# A minibinder against the ATP synthase epsilon chain

The binder covers a surface of the bacterial ATP synthase epsilon chain built mainly from β-strands and their connecting loops, with hydrophobic side chains in the middle and charges around the rim. All structures and binding effects described here come from computation, not experiment.

Target sequence: MTNFHIDILTLDREIFSGEVTSVTLPGVEGVFTALAKHMAFVTPLTFGEVVYRDANNKQTNLSIARGVFSTDGKSATLLIEDASFASEISEEKALAARQRAEELIKKGVSKEDKAAAIYQYRKSLVDIRVVRKLRNVAR

Starting binder, 69 residues: MTEEERKELTARLVDGMLDIAADILLKIAKNPGALKKARKAARAMYKQVKKLKKLYEKHPGEVYPLVVP

Co-folded model of the target and the binder:
């Protein structure tokens, strides 16, 4: 099994830096999986789930907002505006965040505030989906 | 759909994807509250995106995979 190096960064921290066998990403055109020995490319990512497997086959799931993935075939960088570990998401807080964002969208706030509310709404939907997937996969 | 029409559609999709990437990267690069390592990565990736856009402008529909198919 061939590994490649990935740095996973957000605005405020380094999520992961190390060897992985695969990373599955929410591309703007659809979900895709990056493996070692890919051709060099750059692609934007949308709100969704990132799943990566380290060299020991340990899986980690992230809920992400927008980002960009870049690779030269040997190493990759995943740069994300906001990310949460699925294991650390509170479903209760994510549901409350969704409701708050919905209220702001309906309230007829400024164009700028509405865009921020839509961004928070989209992230909260991913958070809810990802945490439910982790807890209740067997349903 | 002709081969030329397919190349043109692909060209528009790829250009749009590069614009989305550039917007995200520029916002991160210009965010003074962001981690220094994140801003540096954003600037490096932004340069790559701009290079690809220029290449794509010169060779519409002939750009090699910029995104996983």
């Amino acid at each position: 099994m061939t590994n490649f190096h990935i740095d996973i960064l957000t605005l405020d921290r380094e999520i992961f830096s190390g060897e992985v066998t695969s990373v599955t990403l929410p591309g703007v055109e659809g979900v895709f999986t990056a493996l070692a020995k890919h051709m060099a490319f750059v692609t934007p990512l949308t709100f969704g789930e990132v799943v990566y497997r380290d060299a020991n086959n340990k899986q980690t799931n992230l809920s992400i907002a927008r980002g960009v993935f870049s690779t030269d075939g040997k190493s990759a960088t995943l740069l994300i505006e906001d990310a949460s570990f699925a294991s650390e998401i509170s479903e209760e807080k994510a549901l409350a965040a969704r409701q708050r964002a919905e209220e702001l969208i309906k309230k007829g706030v400024s164009k700028e505030d509405k865009a921020a509310a839509i961004y928070q709404y989209r992230k909260s939907l991913v958070d809810i989906r990802v945490v439910r997937k982790l807890r209740n996969v067997a349903r | 759909m002709t081969e030329e029409e397919r190349k043109e559609l692909t060209a528009r999709l790829v250009d749009g994807m590069l614009d989305i990437a550039a917007d995200i990267l520029l916002k991160i690069a210009k965010n003074p509250g962001a981690l220094k390592k994140a801003r540096k990565a954003a600037r490096a990736m932004y340069k790559q995106v701009k290079k690809l856009k220029k290449l794509y402008e010169k060779h519409p529909g002939e750009v090699y995979p910029l995104v996983v198919p």

Target residues are labelled as such, and all others belong to the binder. At the start, helix 1 lies across target P44, V68 and R66, the following loop meets target L11, and helix 2 reaches target S70 and L79. Near the C-terminus, L66 makes a backbone hydrogen bond with target V42.

Each mutant is built on the best design so far, called the reference, and is compared with it. Substitutions carry forward only when a mutant becomes the new reference.

## The loop and the helical faces

Under L35→W, interaction with the target is predicted to be essentially unaffected. Leucine in this loop makes a backbone hydrogen bond with target L11 and packs against target D12 and R13. Tryptophan keeps these contacts, adds a hydrogen bond to the target T10 backbone and spreads onto target L11 and E14. Elsewhere, D23 loses its salt bridge with target R66, which may offset the gain.

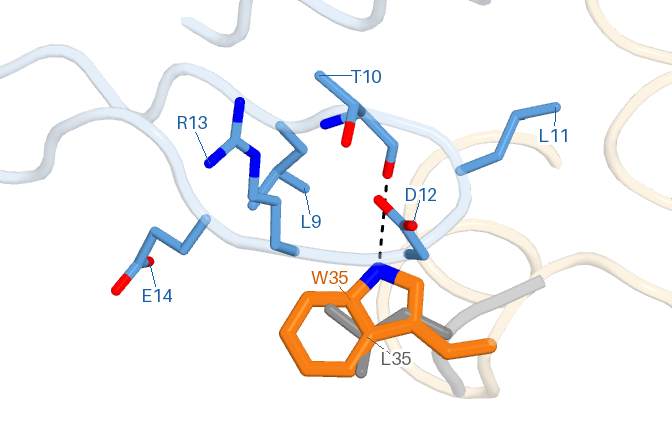
L35→W beside target residues L9 to E14, with the old side chain in gray, the new one in orange and the target's residues in blue. Here and below, any dashes link polar atoms that lie close in one sampled model; the discussion ignores those that don't recur across predictions.

The model says A21→I/L66→E greatly weakens the interface. In helix 1, isoleucine adds target T43 to alanine's contacts with target P44 and V68. In helix 3, glutamate keeps the backbone bond and settles against target A40 and F41. A β-branched residue may fit poorly, or a charge may be costly beside nonpolar groups, but this pair cannot separate those possibilities.

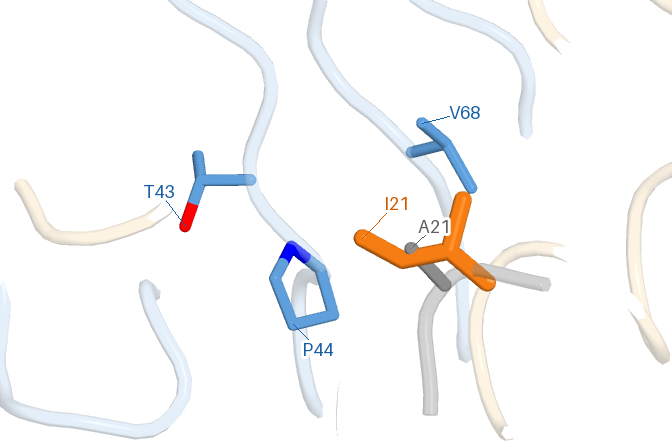
A21→I with target T43, P44 and V68.

With V49→A, the modelled association seems to deteriorate. This helix 2 valine only grazes target V42, and alanine has no lasting contact. I24 also leaves target G67 and I28 leaves target E81, so the effect may come through the positioning of helix 1.

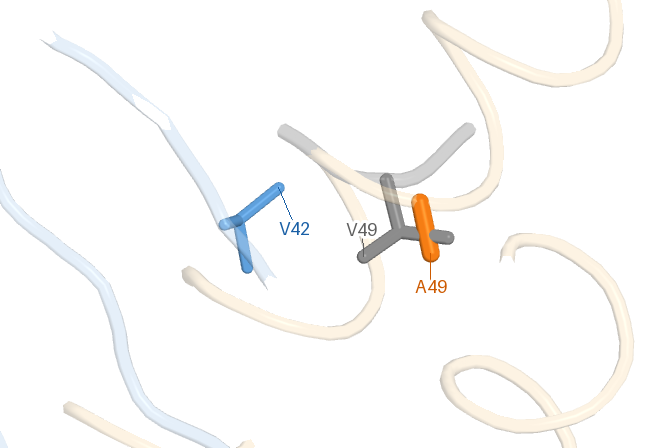
V49→A near target V42.

Predicted affinity following K27→D is about the same as the reference's. Lysine in helix 1 sits near the like charge of target R66, and aspartate turns that into a salt bridge. However, it also approaches the acidic target E81, and D23 loses its own bridge to the arginine. The charges appear to trade places for no net benefit.

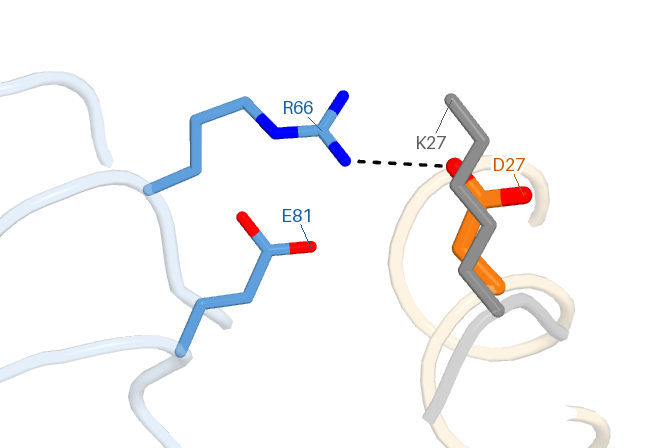
K27→D with target R66 and E81.

For L25→F, the computed binding verdict is strongly unfavorable. Leucine packs against target V68, whereas phenylalanine finds no stable contact. Further along helix 1, A21 leaves target P44 and M17 leaves target V28 and E29. The ring probably does not fit the leucine's space and displaces the helix.

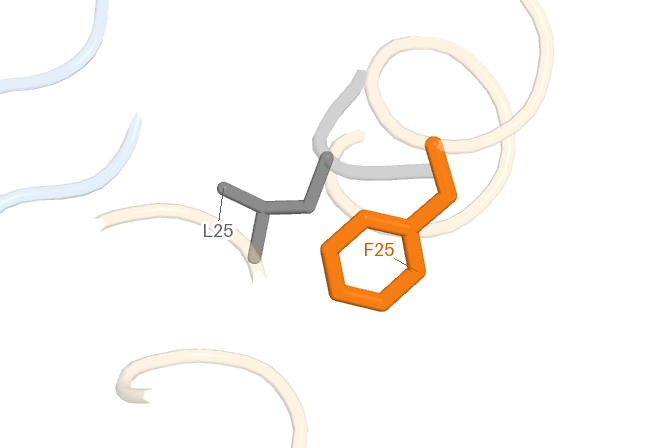
L25→F, with the old binder laid onto the new pose and no target residue close enough to draw.

Under V49→W, binding is predicted to be disfavored. Despite its size, tryptophan merely brushes target V42, as valine does. Q48 gains a hydrogen bond to the target T71 backbone and L52 reaches target F41, so the contacts do not explain the decline.

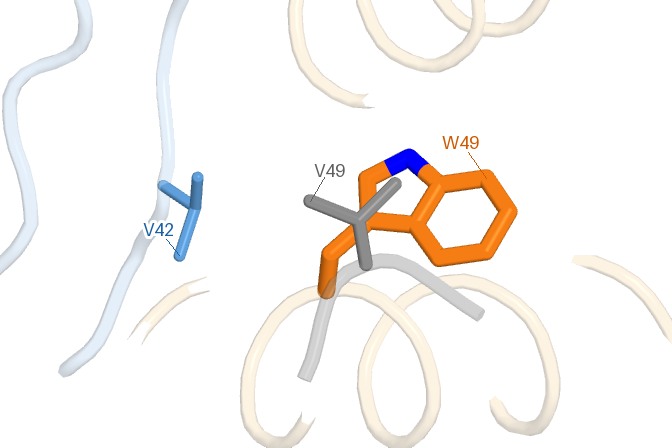
V49→W near target V42.

The model says M17→A leaves the interface about as strong as before. Methionine spans target V28, E29 and P44, while alanine retains only the proline. Other residues may compensate: I20 picks up target V28, and both V67 and P69 engage target T43.

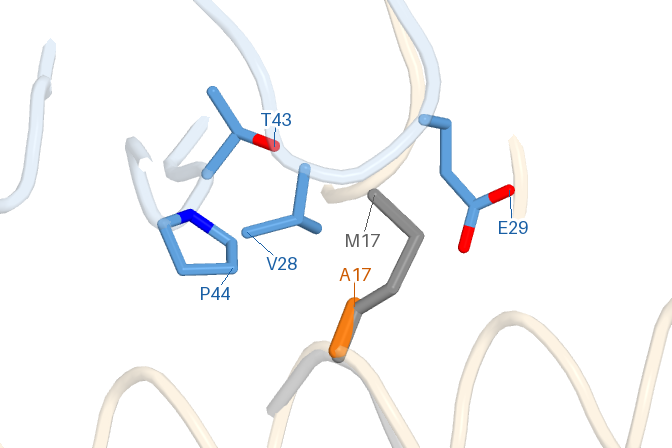
M17→A with target V28, E29, T43 and P44.

With A21→L/P65→D, the modelled association seems to improve, and this mutant becomes the reference. Leucine extends alanine's footprint on target P44 and V68 to include target V42 and T43. Position 65, in helix 3, only skims target A40 and F41 as either residue. Nearby, V67 gains a backbone hydrogen bond to target T43, and P69 packs against that threonine. Better filling of the hydrophobic patch is a plausible cause, although neither substitution is tested alone.

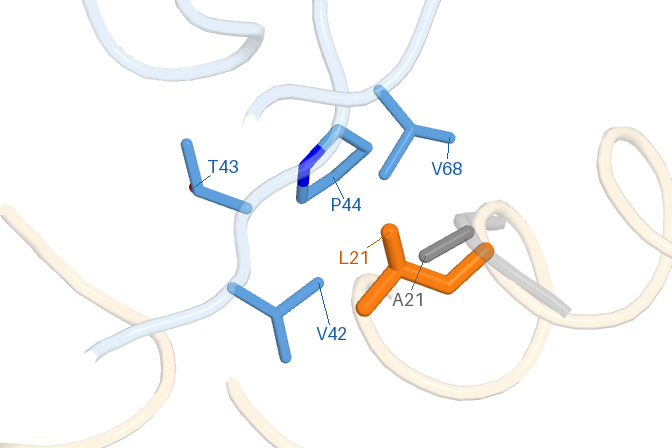
A21→L with target V42, T43, P44 and V68.

## The periphery of the interface

Predicted affinity following G16→E is maintained. Neither residue makes a sustained target contact from this helix 1 position. Glutamate generally suits a helix better than glycine, but that brings no evident benefit here.

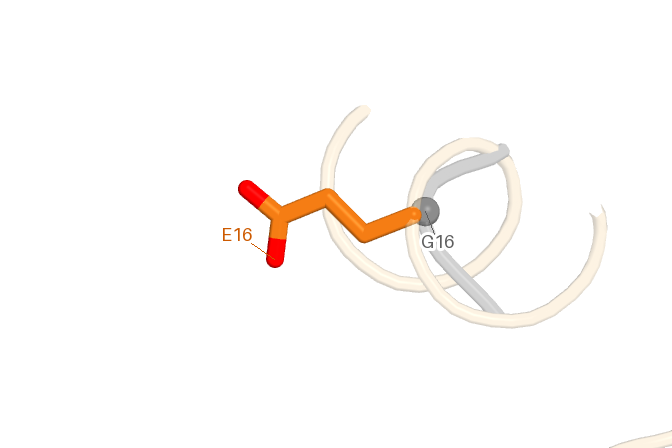
G16→E, with no target residue close enough to draw.

For E62→D, the computed verdict is neutral. The substitution shortens an acidic side chain in helix 3 while keeping its charge, and neither version has a regular partner on the target.

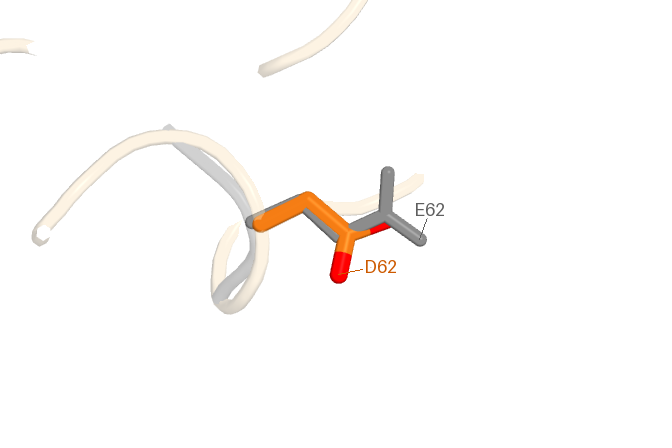
E62→D, with no target residue within drawing range.

Under G33→A, the interaction is expected to be largely unchanged. Both residues sit just at the edge of target L11, so the loop apparently has room for a methyl group here.

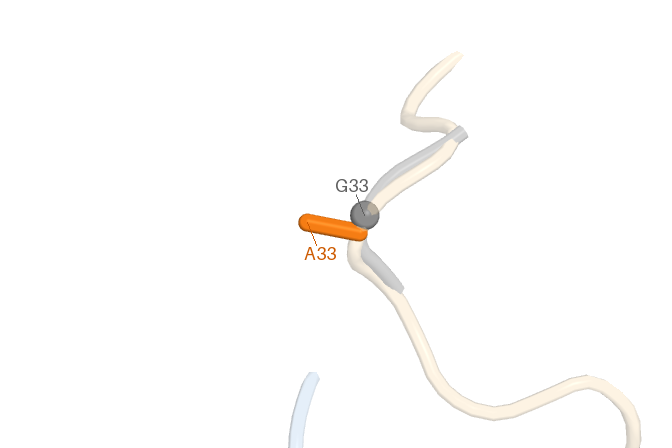
G33→A beside target L11.

## The C-terminal segment and the contacts near target R66 and L11

The model says L66→F/V67→T sharply weakens the interface. Phenylalanine packs against target V42 but loses leucine's backbone bond to it. Threonine loses valine's backbone bond to target T43 and only grazes target F41. In helix 1, D23 and I24 both part from target R66. The lost backbone pairing is a likely cause, though it cannot be assigned to either substitution.

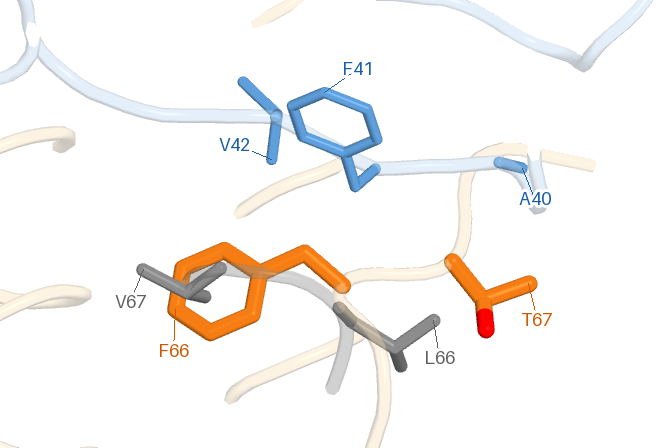
L66→F/V67→T with target A40, F41 and V42.

With I24→M/L66→I, the modelled association seems to deteriorate severely. Methionine keeps isoleucine's contacts with target R66 and G67 but gives up target V68 and E81, and the D23 salt bridge disappears. Position 66 retains its backbone bond. Looser packing of helix 1 in this reference could be responsible, as could β-branching at 66.

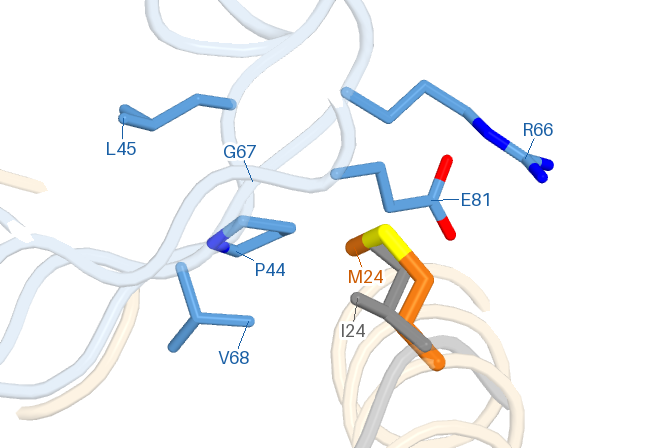
I24→M with target P44, L45, R66, G67, V68 and E81.

Predicted affinity following D23→E/A34→V falls far below the reference's. The longer glutamate loses aspartate's salt bridge with target R66, while valine in the loop packs against target L11, as alanine does. L13 and M17 both leave target E29, and M17 also leaves target V28. New polar contacts from K37 and Q48 evidently do not compensate.

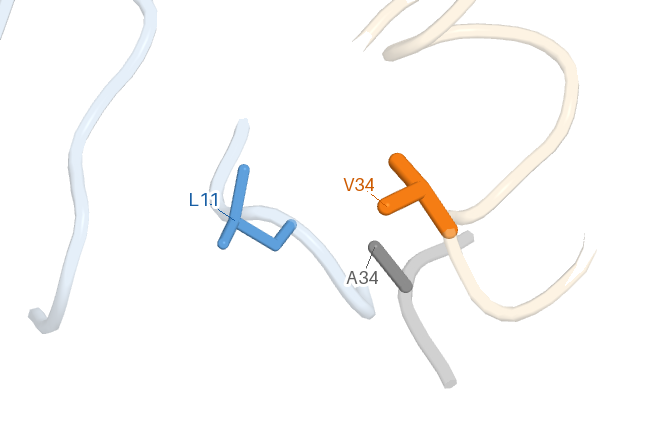
A34→V, from the double mutant, beside target L11.

For A34→V alone, the computed verdict is again strongly unfavorable. Valine still touches target L11, and the same distant contacts are lost and gained. This substitution is therefore sufficient for a large drop, without the change at 23. A branched side chain in the loop may lever the binder into a poorer position.

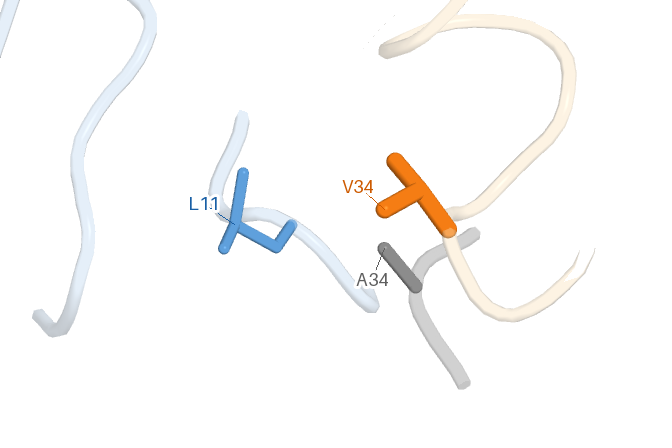
A34→V, as a single substitution, beside target L11.

## The seating of helices 1 and 2

Under V49→A, now made alongside L21 and D65, interaction with the target is predicted to be favored, and this mutant becomes the reference. Neither valine nor alanine holds a target contact here, but helix 1 moves. L13 exchanges target E29 for target V28 and P44, while M17 leaves target V28 and E29 and gains target V42.

The same substitution is unfavorable in the starting design, so its effect depends on the background. Perhaps the smaller side chain lets the helices repack around L21.

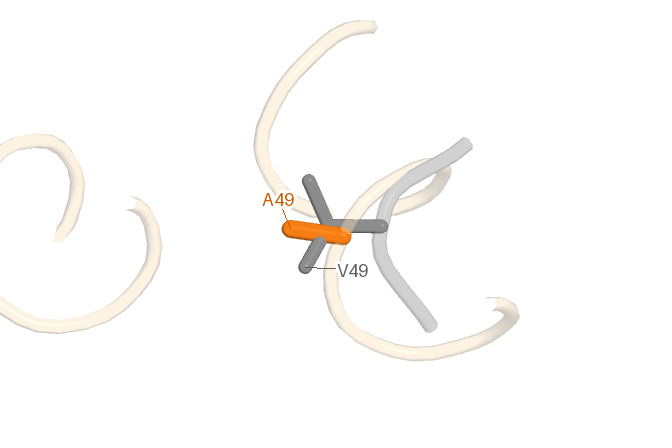
V49→A in the L21/D65 background, with no target residue close enough to draw.

The model says M17→L/A38→V leaves binding roughly intact. Leucine covers the same target V42, T43, P44 and V68 as methionine, consistent with one flexible hydrophobic residue standing in for another. In helix 2, valine adds target L9 and T10 to alanine's contact with target L11. Meanwhile I24 loses target L11 and L35 loses target E14, which may cancel the gain.

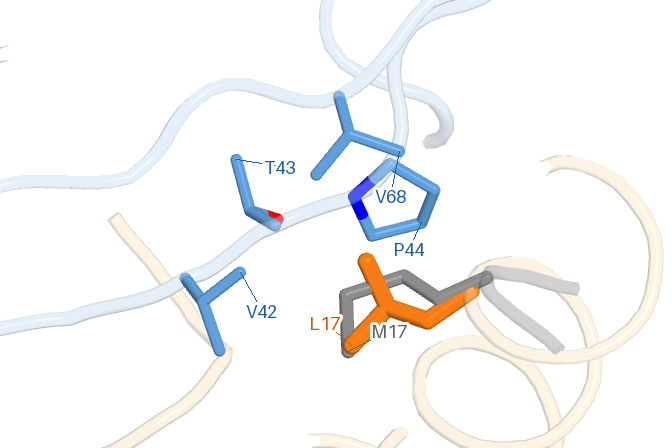
M17→L with target V42, T43, P44 and V68.

With D23→R/H59→N, the modelled association seems to hold. Aspartate bridges to target R66 but lies near the like charge of target E81. Arginine gives up the bridge and instead faces the like charge of target R66. Loop position 59 stays clear of the target as either residue. The salt bridge thus appears dispensable in this reference.

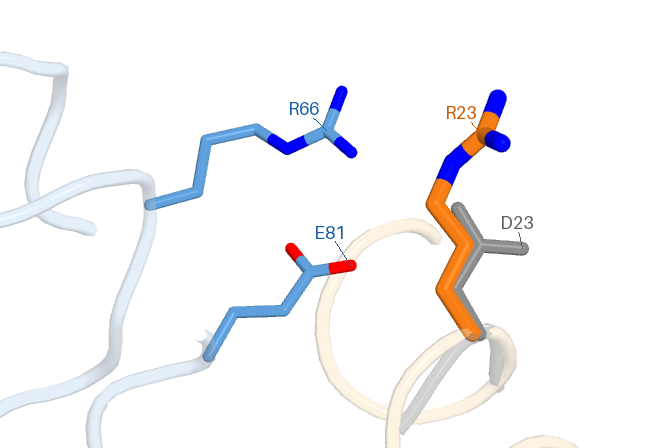
D23→R with target R66 and E81.

Predicted affinity following I24→M/L66→K is maintained. In this reference, I24 packs against target L11, L79 and E81, and methionine keeps all of them while adding target I80. Lysine preserves the backbone bond with target V42. Both the background and the residue at 66 differ from those in I24→M/L66→I, so either could explain the milder result.

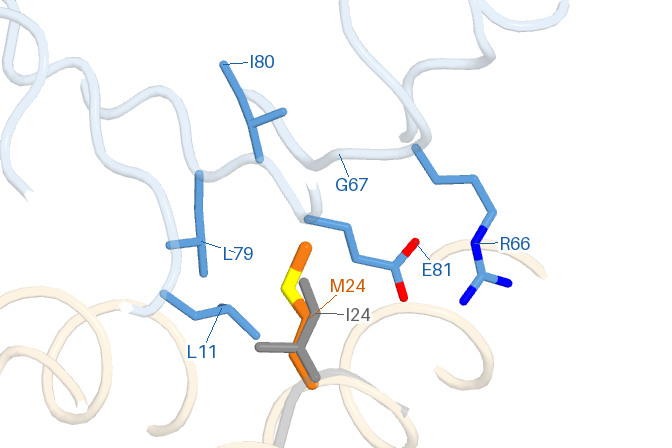
I24→M with target L11, R66, G67, L79, I80 and E81.

## What the target wants from a binder

The best design carries A21→L/V49→A/P65→D. It is predicted to bind far better than the starting design, and its interface is modelled with confidence.

Final binder: MTEEERKELTARLVDGMLDILADILLKIAKNPGALKKARKAARAMYKQAKKLKKLYEKHPGEVYDLVVP

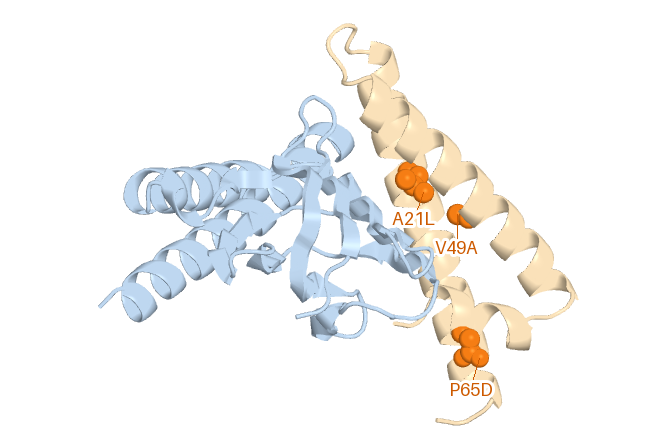
The final complex, with the target in pale blue, the binder in pale orange and the side chains that differ from the start as orange spheres.

The predictions favor an aliphatic face on helix 1. L13, M17, I20 and L21 cover the patch around target P44 and V68, while I24 and I28 meet target L11. From helix 2, M45 packs against target V68, S70, T77 and L79. Leucine at 21 and aspartate at 65 are favored as a pair, and alanine at 49 helps once they are present.

Backbone hydrogen bonds appear to anchor the edges: L35 to target L11, L66 to target V42 and V67 to target T43. Keeping them is no guarantee, since mutants containing E66 or I66 retain the bond at 66 and still fare badly. Salt bridges line the rim, joining R12 to target E29, D23 to target R66, K27 to target E81 and K37 to target D7 and E14. The charge reversals tried at 23 and 27 bring no predicted gain.

The predictions argue against added bulk in the form of F25, V34 or W49, and against the F66/T67 pair. They favor modest hydrophobic side chains that keep helix 1 seated, with a small residue at 34 and the backbone pairing preserved on both sides.